Interviewer: The target is the LacA subunit of galactose-6-phosphate isomerase from Staphylococcaceae: MSIVIHSDAQSQELKDFILKSLADADYEIEDLSASSSAKTIDEITFEVTKYVQEHEGTKAIIIDKYGIAPFILANKQKNIIAATVSDEQSAKMTHRHNNTNVIVLGSEVVGKLNALNCVKAFLKAGYDAGRHQIRIDMLNSLC

The starting design is a 72-residue minibinder: GLTPDERELLDIFRQMSALNADPDFYNEELADDPNGPAGRFAALFKRAAAILKKQGVDMSKIHEDMFAGFAQ

Predicted starting complex, target first:
Amino acid sequence: MSIVIHSDAQSQELKDFILKSLADADYEIEDLSASSSAKTIDEITFEVTKYVQEHEGTKAIIIDKYGIAPFILANKQKNIIAATVSDEQSAKMTHRHNNTNVIVLGSEVVGKLNALNCVKAFLKAGYDAGRHQIRIDMLNSLC
Amino acid sequence: GLTPDERELLDIFRQMSALNADPDFYNEELADDPNGPAGRFAALFKRAAAILKKQGVDMSKIHEDMFAGFAQ
Repeated sequence: MSIVIHSDAQSQELKDFILKSLADADYEIEDLSASSSAKTIDEITFEVTKYVQEHEGTKAIIIDKYGIAPFILANKQKNIIAATVSDEQSAKMTHRHNNTNVIVLGSEVVGKLNALNCVKAFLKAGYDAGRHQIRIDMLNSLC
Repeated sequence: GLTPDERELLDIFRQMSALNADPDFYNEELADDPNGPAGRFAALFKRAAAILKKQGVDMSKIHEDMFAGFAQ
């Protein structure tokens, strides 16, 4: 599985925390921000979505201040399904239910540990072709 | 800084997440109540969808459960 991460300048600390925390995991995560000349969130998002479009099976993480602009911009791109997530369960379920290939984190919205758990859940999750049925069963079990 | 549309979306996402976490969200007795948590969530989703459509988002990709976990 190919994995990429990118962030704006304000969110580099959160990105680096995630990469350091996952350094011992079996994930090979490419940090696009390390070699990128992109300055705007538009450019950052498009670098990520282009990579995902060119590399089938890639999961991507985009981090900016609030997690809103990348959500809008990524979902305008062909074959990109992006979700802004702020907890581990939603990060897991969005990939399982919606075949999300991009998650977005707001560095002013989520704390470091919550963000890390979101990334772990997203990367571990497999897509579920019966997503609608599983969601209904899960909702019924909570009632 | 956030644009006005982006700020409105952020506020909507936060409200939708709080409503989804409400113990009564899946309460069938409130399912058709527009003032119940599921009804309010659906109304907020319609407003978020209007903003996203205006921004040029392909709405076939956008589902209500994407907003369930925003800002715990």

Where does it sit?

Designer: Its first helix lies against target Tyr66, Ile68, Phe71 and Ile72, a largely hydrophobic patch. Later segments hydrogen-bond around target Asn75, Ser86 and Asn98. All structures and binding effects here are computed predictions, not measurements.

Interviewer: Binder Leu10, in helix 1, touches target Tyr66 and Ile68. Weaker or stronger with p.Leu10Phe?

Designer: Stronger, by prediction, so this candidate becomes the baseline. Phe10 keeps those neighbors and adds target Val109, suggesting that the larger ring fills the hydrophobic space better.

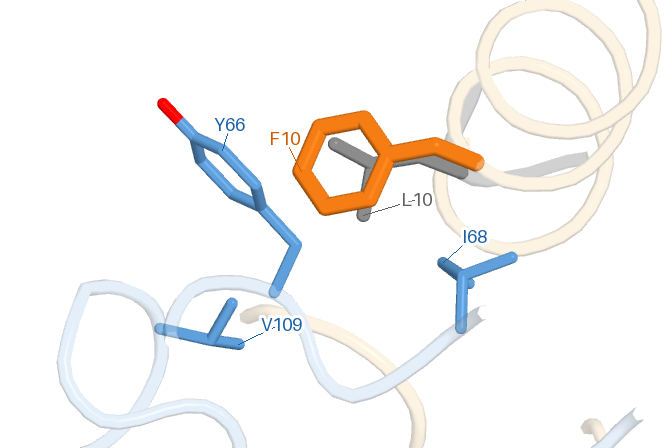
Binder p.Leu10Phe, old side chain gray and new orange, with target Tyr66, Ile68 and Val109 in blue. The close-ups each come from a single predicted structure, whose polar contacts are dashed; the text follows the consensus of the predictions, so the two can differ.

Interviewer: Classify p.Phe10Val/p.Asn27Asp, which replaces that ring and a loop residue with no steady target contact.

Designer: Strongly affinity-reducing in the model, with no reliable bound pose. Valine may be too short for the patch, though Asp27 could contribute.

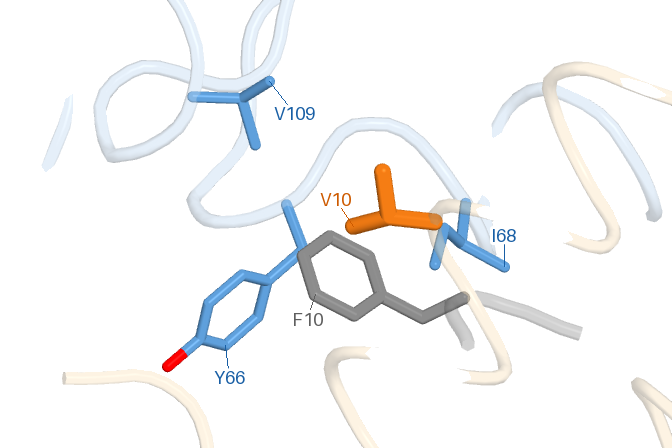
Binder p.Phe10Val beside target Tyr66, Ile68 and Val109.

Interviewer: Binder Phe70, in the tail, touches target Ile68 and Thr84, and its backbone hydrogen-bonds to Ser86. Does p.Phe70His strengthen binding?

Designer: No, predicted binding weakens greatly, and the binder cannot be placed with confidence. A smaller, more polar ring probably suits this surface poorly.

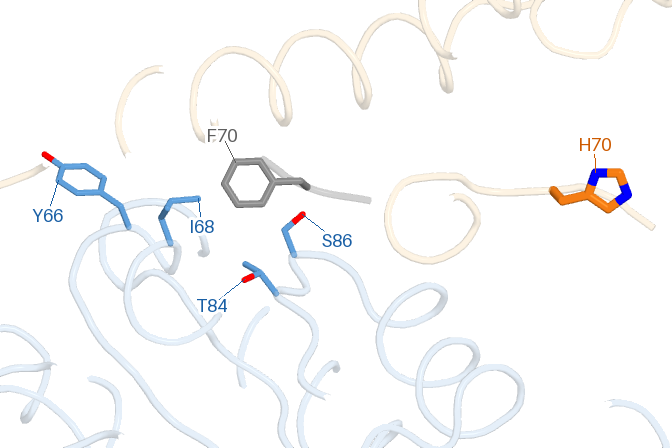
Binder p.Phe70His overlaid on the earlier pose, near target Ile68, Thr84 and Ser86.

Interviewer: Binder Leu2, in the opening loop, rests on target Tyr66. How would p.Leu2Val change engagement?

Designer: It weakens predicted engagement. Valine still touches that tyrosine, so the contacts don't explain the loss.

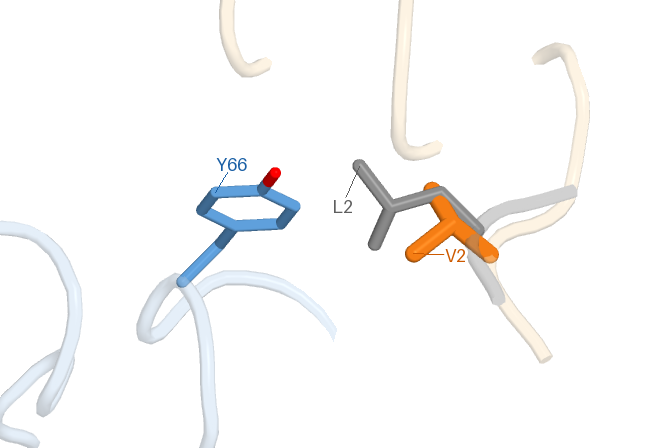
Binder p.Leu2Val beside target Tyr66.

Interviewer: Binder Leu52 in helix 2 touches target Phe71, and binder Met66 in helix 3 touches target Asn98. True or false: p.Leu52Ser/p.Met66Phe changes binding very little.

Designer: False; computed binding deteriorates sharply, leaving no dependable pose. Serine may give up hydrophobic packing, or the rigid phenylalanine may crowd its neighbors.

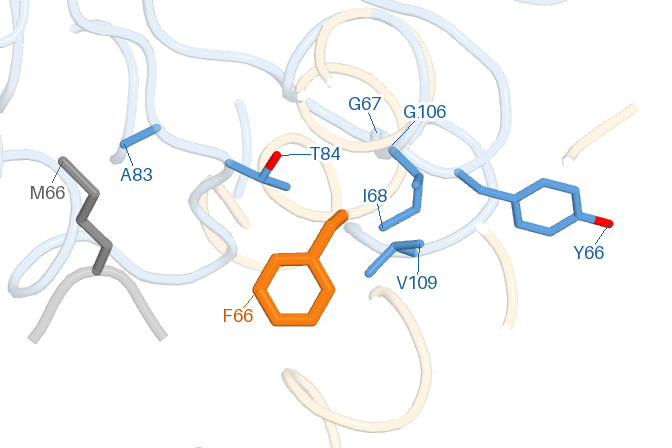
Binder p.Met66Phe overlaid on the earlier pose, near target Ile68, Ala83 and Thr84.

Interviewer: Imagine p.Leu2Val/p.Glu6Ile, again shortening the leucine on target Tyr66 and replacing a helix 1 glutamate against target Ile68 and Ala69. How would affinity compare?

Designer: Lower than the baseline's, by prediction. Val2 keeps its contact, while Ile6 touches only target Ile68. Since p.Leu2Val is unfavorable alone, Ile6 need not be responsible.

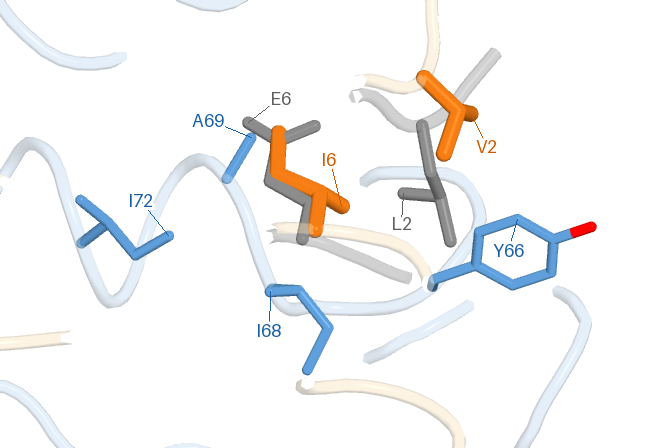
Binder p.Leu2Val/p.Glu6Ile with target Tyr66, Ile68, Ala69 and Ile72.

Interviewer: Take that same glutamate and the ring against target Tyr66, Ile68 and Val109. Weaker or stronger with p.Glu6Tyr/p.Phe10Gln?

Designer: Much weaker in the prediction, without a credible pose. Polar glutamine on a hydrophobic patch is a plausible cause, but the bulky tyrosine may also matter.

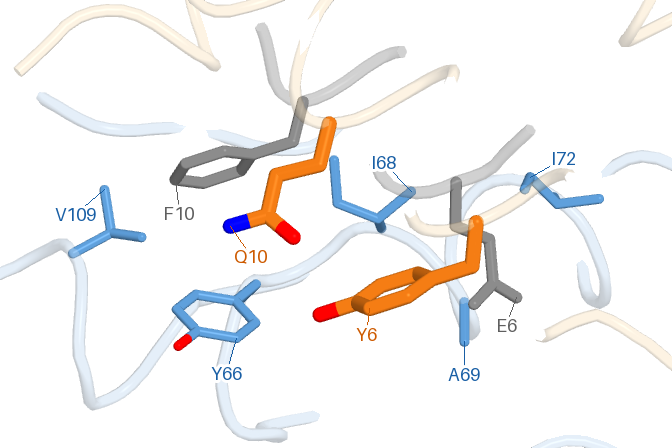
Binder p.Glu6Tyr/p.Phe10Gln with target Tyr66, Ile68, Ala69 and Val109.

Interviewer: Binder Phe13 in helix 1 contacts target Ile68 and Phe71; binder Gly69 in helix 3 hydrogen-bonds through its backbone to target Ser86. Classify p.Phe13Arg/p.Gly69His.

Designer: Predicted to be severely affinity-reducing, with no settled pose. Burying a charge could be costly, as could adding a side chain where glycine approaches the target.

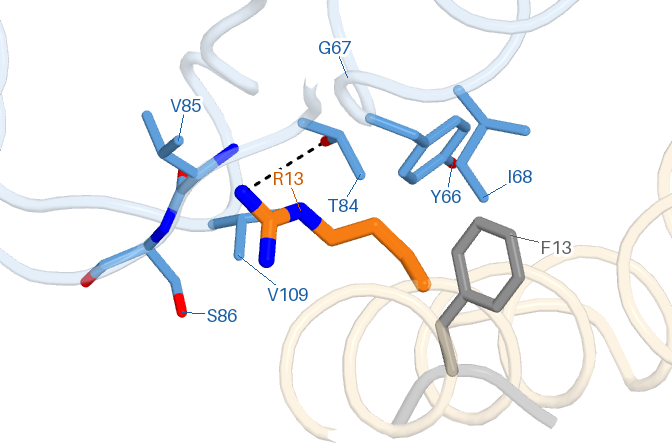
Binder p.Phe13Arg near target Ile68, Thr84 and Ser86.

Interviewer: Binder Gln55 in helix 2 touches target Ile72, and its backbone bonds to Lys76. Does p.Phe10Val/p.Gln55His, which also removes the ring beside target Val109, strengthen binding?

Designer: No, modelled binding weakens greatly, and placement is uncertain. Both candidates with Val10 fare badly, which casts suspicion on the valine without isolating it.

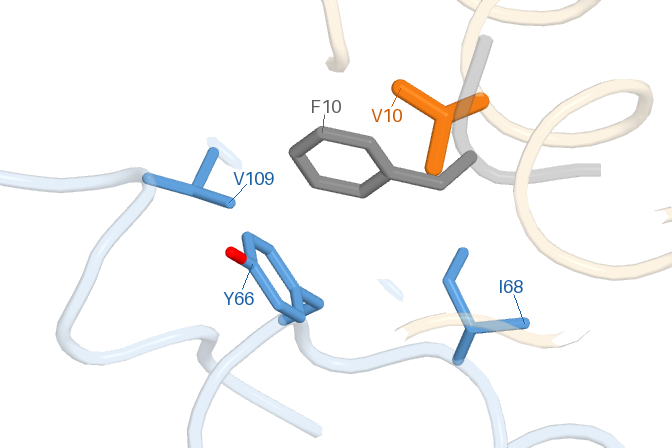
Binder p.Phe10Val with target Tyr66, Ile68 and Val109.

Interviewer: How would p.Phe13Gln alone, replacing the ring against target Ile68 and Phe71, change engagement?

Designer: It greatly weakens predicted engagement, and no convincing pose emerges. Here the loss belongs to position 13, probably because glutamine cannot reproduce the ring's broad nonpolar packing.

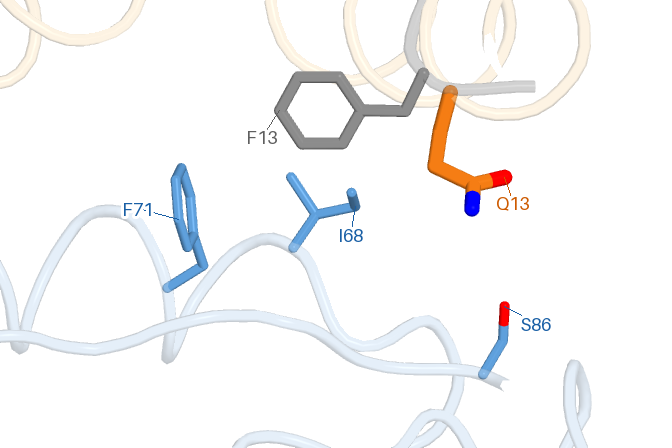
Binder p.Phe13Gln overlaid on the earlier pose, near target Ile68, Phe71 and Ser86.

Interviewer: Binder Asn20 in helix 1 has no steady contact, while Met66 touches target Asn98. True or false: p.Asn20Arg/p.Met66Gln changes binding very little.

Designer: False; predicted binding improves, and both replacements enter the baseline. Arg20 makes no steady contact. Gln66 packs against target Phe71, Ala82 and Ala83, hydrogen-bonds to Asn75 and the Ala82 backbone, and pairs backbones with Thr84. Elsewhere, binder Phe13 gains target Thr84, while binder Phe70 loses its bond to target Ser86. The amide's hydrogen bonds plausibly help, though neither replacement is isolated.

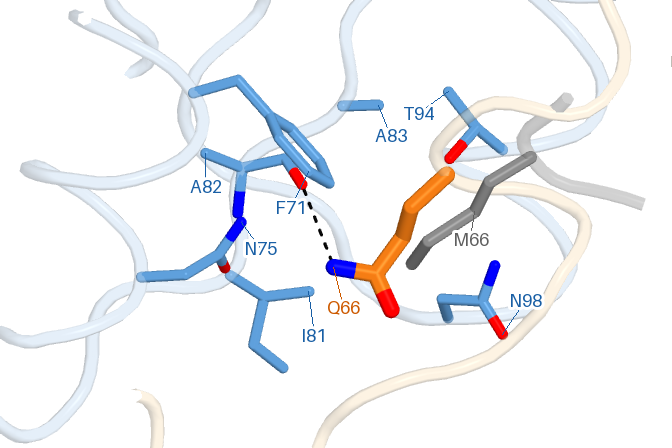
Binder p.Met66Gln among target Phe71, Asn75, Ala82 and Ala83.

Interviewer: Binder loop residue Ile62 now touches target Asn75, and Asp65 in helix 3 hydrogen-bonds to target His97. Imagine p.Ile62Leu/p.Asp65Asn. How would affinity compare?

Designer: Predicted affinity is comparable, so the baseline stays. Leu62 has no steady contact, and Asn65 only grazes target Thr94, His97 and Asn98. The original contacts appear dispensable.

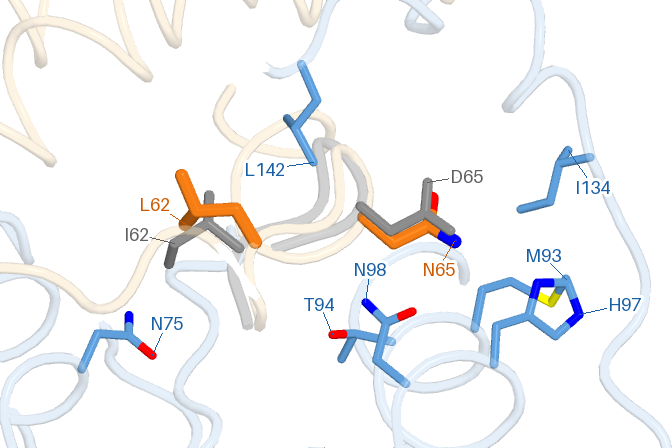
Binder p.Ile62Leu/p.Asp65Asn near target Asn75, Thr94, His97 and Asn98.

Interviewer: Beside that isoleucine, binder Lys61 also touches target Asn75 and hydrogen-bonds to the backbones of Asn75, Gln77 and Ile80. Weaker or stronger with p.Lys61Met/p.Ile62Leu?

Designer: Weaker, as computed. Met61 reaches target Ile81 and Asn140, while Leu62 brushes target Phe71. Leu62 seems tolerated in the previous candidate, so the likelier cost is losing lysine's amine, which can donate hydrogen bonds to backbone carbonyls.

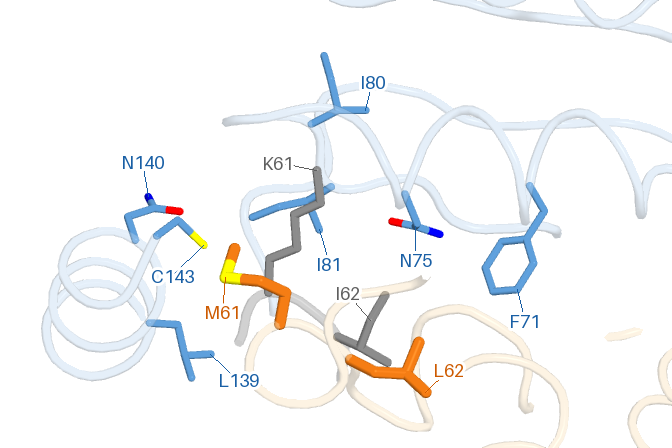
Binder p.Lys61Met/p.Ile62Leu near target Phe71, Asn75, Ile81 and Asn140.

Interviewer: Classify p.Leu2Asp/p.Gln55His, replacing the leucine on target Tyr66 and the glutamine at target Ile72 and Lys76.

Designer: Affinity-enhancing in the model, and both carry forward. Asp2 has no steady contact, and His55 keeps glutamine's partners. Among other shifts, binder Val57 regains target Ile72, and binder Asp58 pairs backbones with target Asn75. That resettling may help, but the replaced residues' own contacts don't explain the gain.

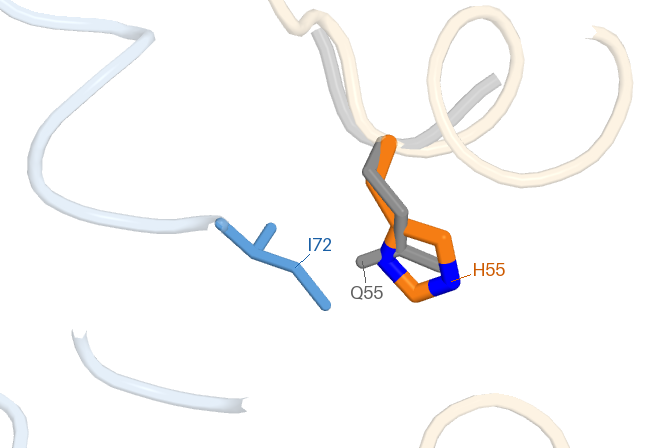
Binder p.Gln55His beside target Ile72.

Interviewer: Does p.Glu6Asp/p.Val57Gly strengthen binding? It changes the glutamate against target Ile68 and Ala69, and that loop valine on target Ile72.

Designer: No, expected binding weakens drastically, with no trustworthy pose. Aspartate has less reach, while glycine removes packing and may loosen the loop. Either could be responsible.

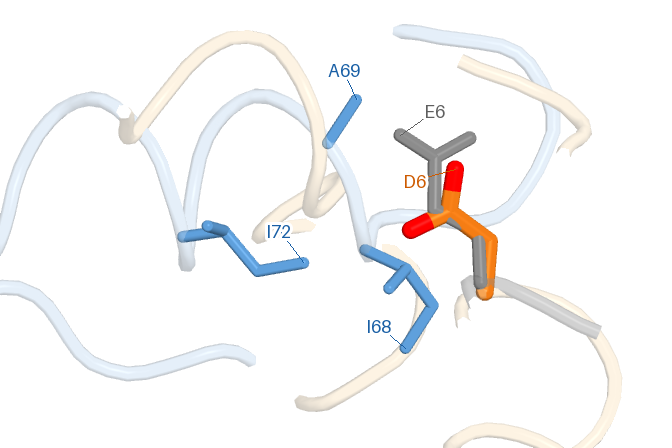
Binder p.Glu6Asp overlaid on the earlier pose, near target Ile68, Ala69 and Ile72.

Interviewer: Neither binder Asp2 nor Glu64, in helix 3, steadily contacts the target. How would p.Asp2Gln/p.Glu64Pro change engagement?

Designer: It strengthens predicted engagement, giving a new baseline. Gln2 restores contact with target Tyr66. Pro64 makes no steady contact, but might stiffen the start of its helix. Target Asn75 gains packing from binder Val57 and loses its bond to binder Asp58. The credit cannot be divided between the replacements.

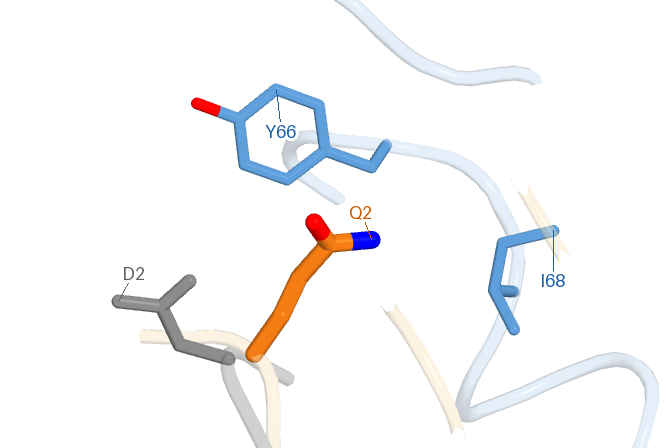
Binder p.Asp2Gln near target Tyr66 and Ile68.

Interviewer: Binder Phe10 touches target Tyr66, Ile68 and Val109; binder His55 meets target Ile72 and Lys76. True or false: p.Phe10Tyr/p.His55Tyr changes binding very little.

Designer: False; modelled binding deteriorates greatly. Both tyrosines keep the packing partners, but the backbone bond to target Lys76 disappears, and binder Val57 leaves target Ile72. A buried hydroxyl at position 10 or extra bulk at 55 might be the cause.

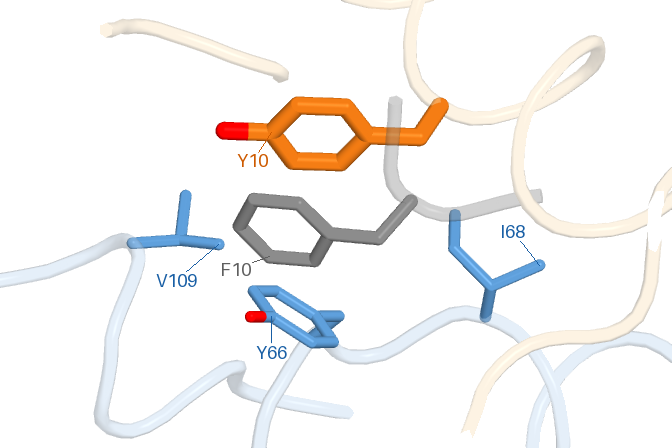
Binder p.Phe10Tyr beside target Tyr66, Ile68 and Val109.

Interviewer: Binder Leu9 in helix 1 touches target Ile68 and Ile72. Binder Lys61 still bonds to the target backbone, and now to Asn98. Imagine p.Leu9Ile/p.Lys61Gln. How would affinity compare?

Designer: Far lower, by prediction, and the pose shifts. Ile9 keeps leucine's partners, but Gln61 merely skims target Ile81. Shorter, uncharged glutamine probably cannot sustain lysine's network, although isoleucine might also disturb the helix.

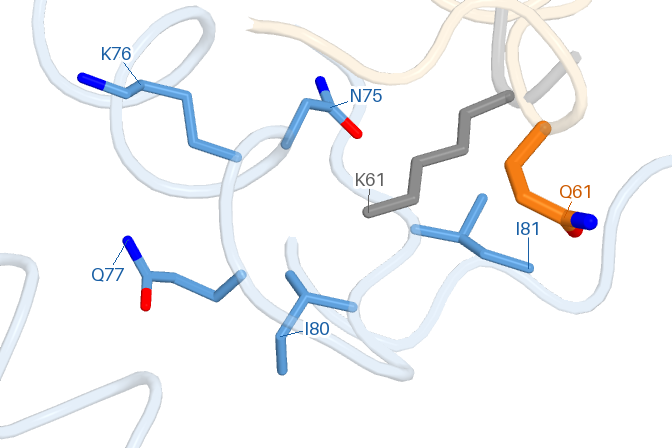
Binder p.Lys61Gln near target Asn75, Gln77, Ile80 and Ile81.

Interviewer: Binder Ile62 now rests on target Phe71, with Phe10 still on its hydrophobic patch. Weaker or stronger with p.Phe10Ile/p.Ile62Lys?

Designer: Much weaker in the model, with no reliable placement. Branched isoleucine may fill the ring's space poorly, and lysine would bring charge beside a nonpolar surface.

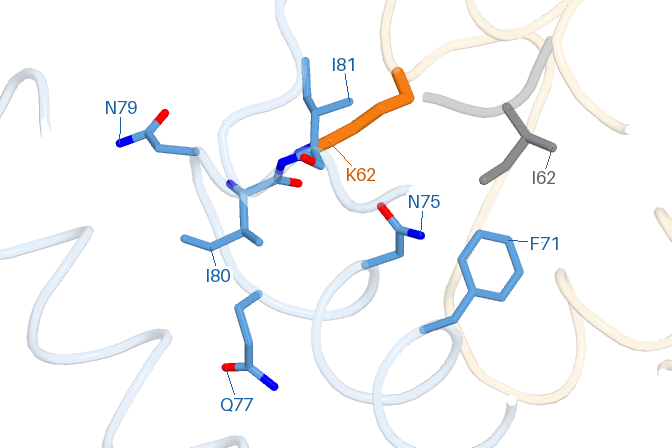
Binder p.Ile62Lys overlaid on the earlier pose, near target Phe71, Asn75 and Ile80.

Interviewer: Which candidate is best overall?

Designer: The one carrying p.Leu2Gln/p.Leu10Phe/p.Asn20Arg/p.Gln55His/p.Glu64Pro/p.Met66Gln. It has a confidently modelled interface and is predicted to bind far better than the start: GQTPDERELFDIFRQMSALRADPDFYNEELADDPNGPAGRFAALFKRAAAILKKHGVDMSKIHPDQFAGFAQ

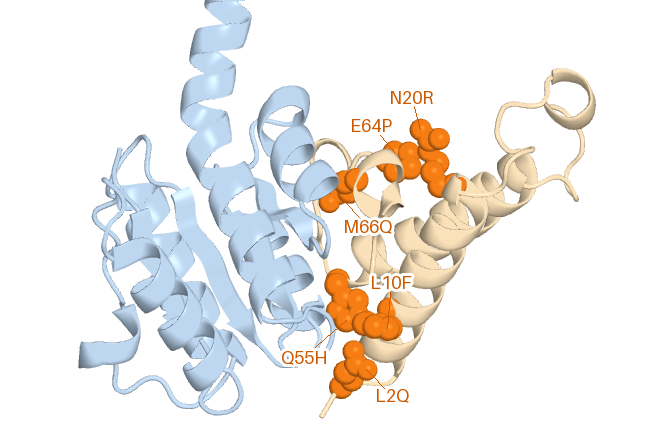
The final complex, target pale blue and binder pale orange, with side chains that differ from the start as orange spheres.

Interviewer: What does this target want from a binder?

Designer: The predictions favor phenylalanine at binder positions 10, 13 and 70, each supported by a single replacement. Together they cover target Tyr66, Ile68, Phe71, Thr84 and Val109, with binder Leu9, Leu52, Val57 and Phe67 extending the hydrophobic face.

Paired replacements suggest keeping binder Lys61 to bond with the target backbone at Asn75, Gln77 and Ile80. Binder Gln2, His55 and Gln66 arrive in favorable pairs, so their individual value is less certain, and Gln66's contacts do not persist in the final model.

The predictions disfavor valine at binder position 2 and smaller or more polar substitutes for the rings at 10, 13 and 70. More tentatively, they argue against removing Lys61's amine or trimming Leu52 and Val57.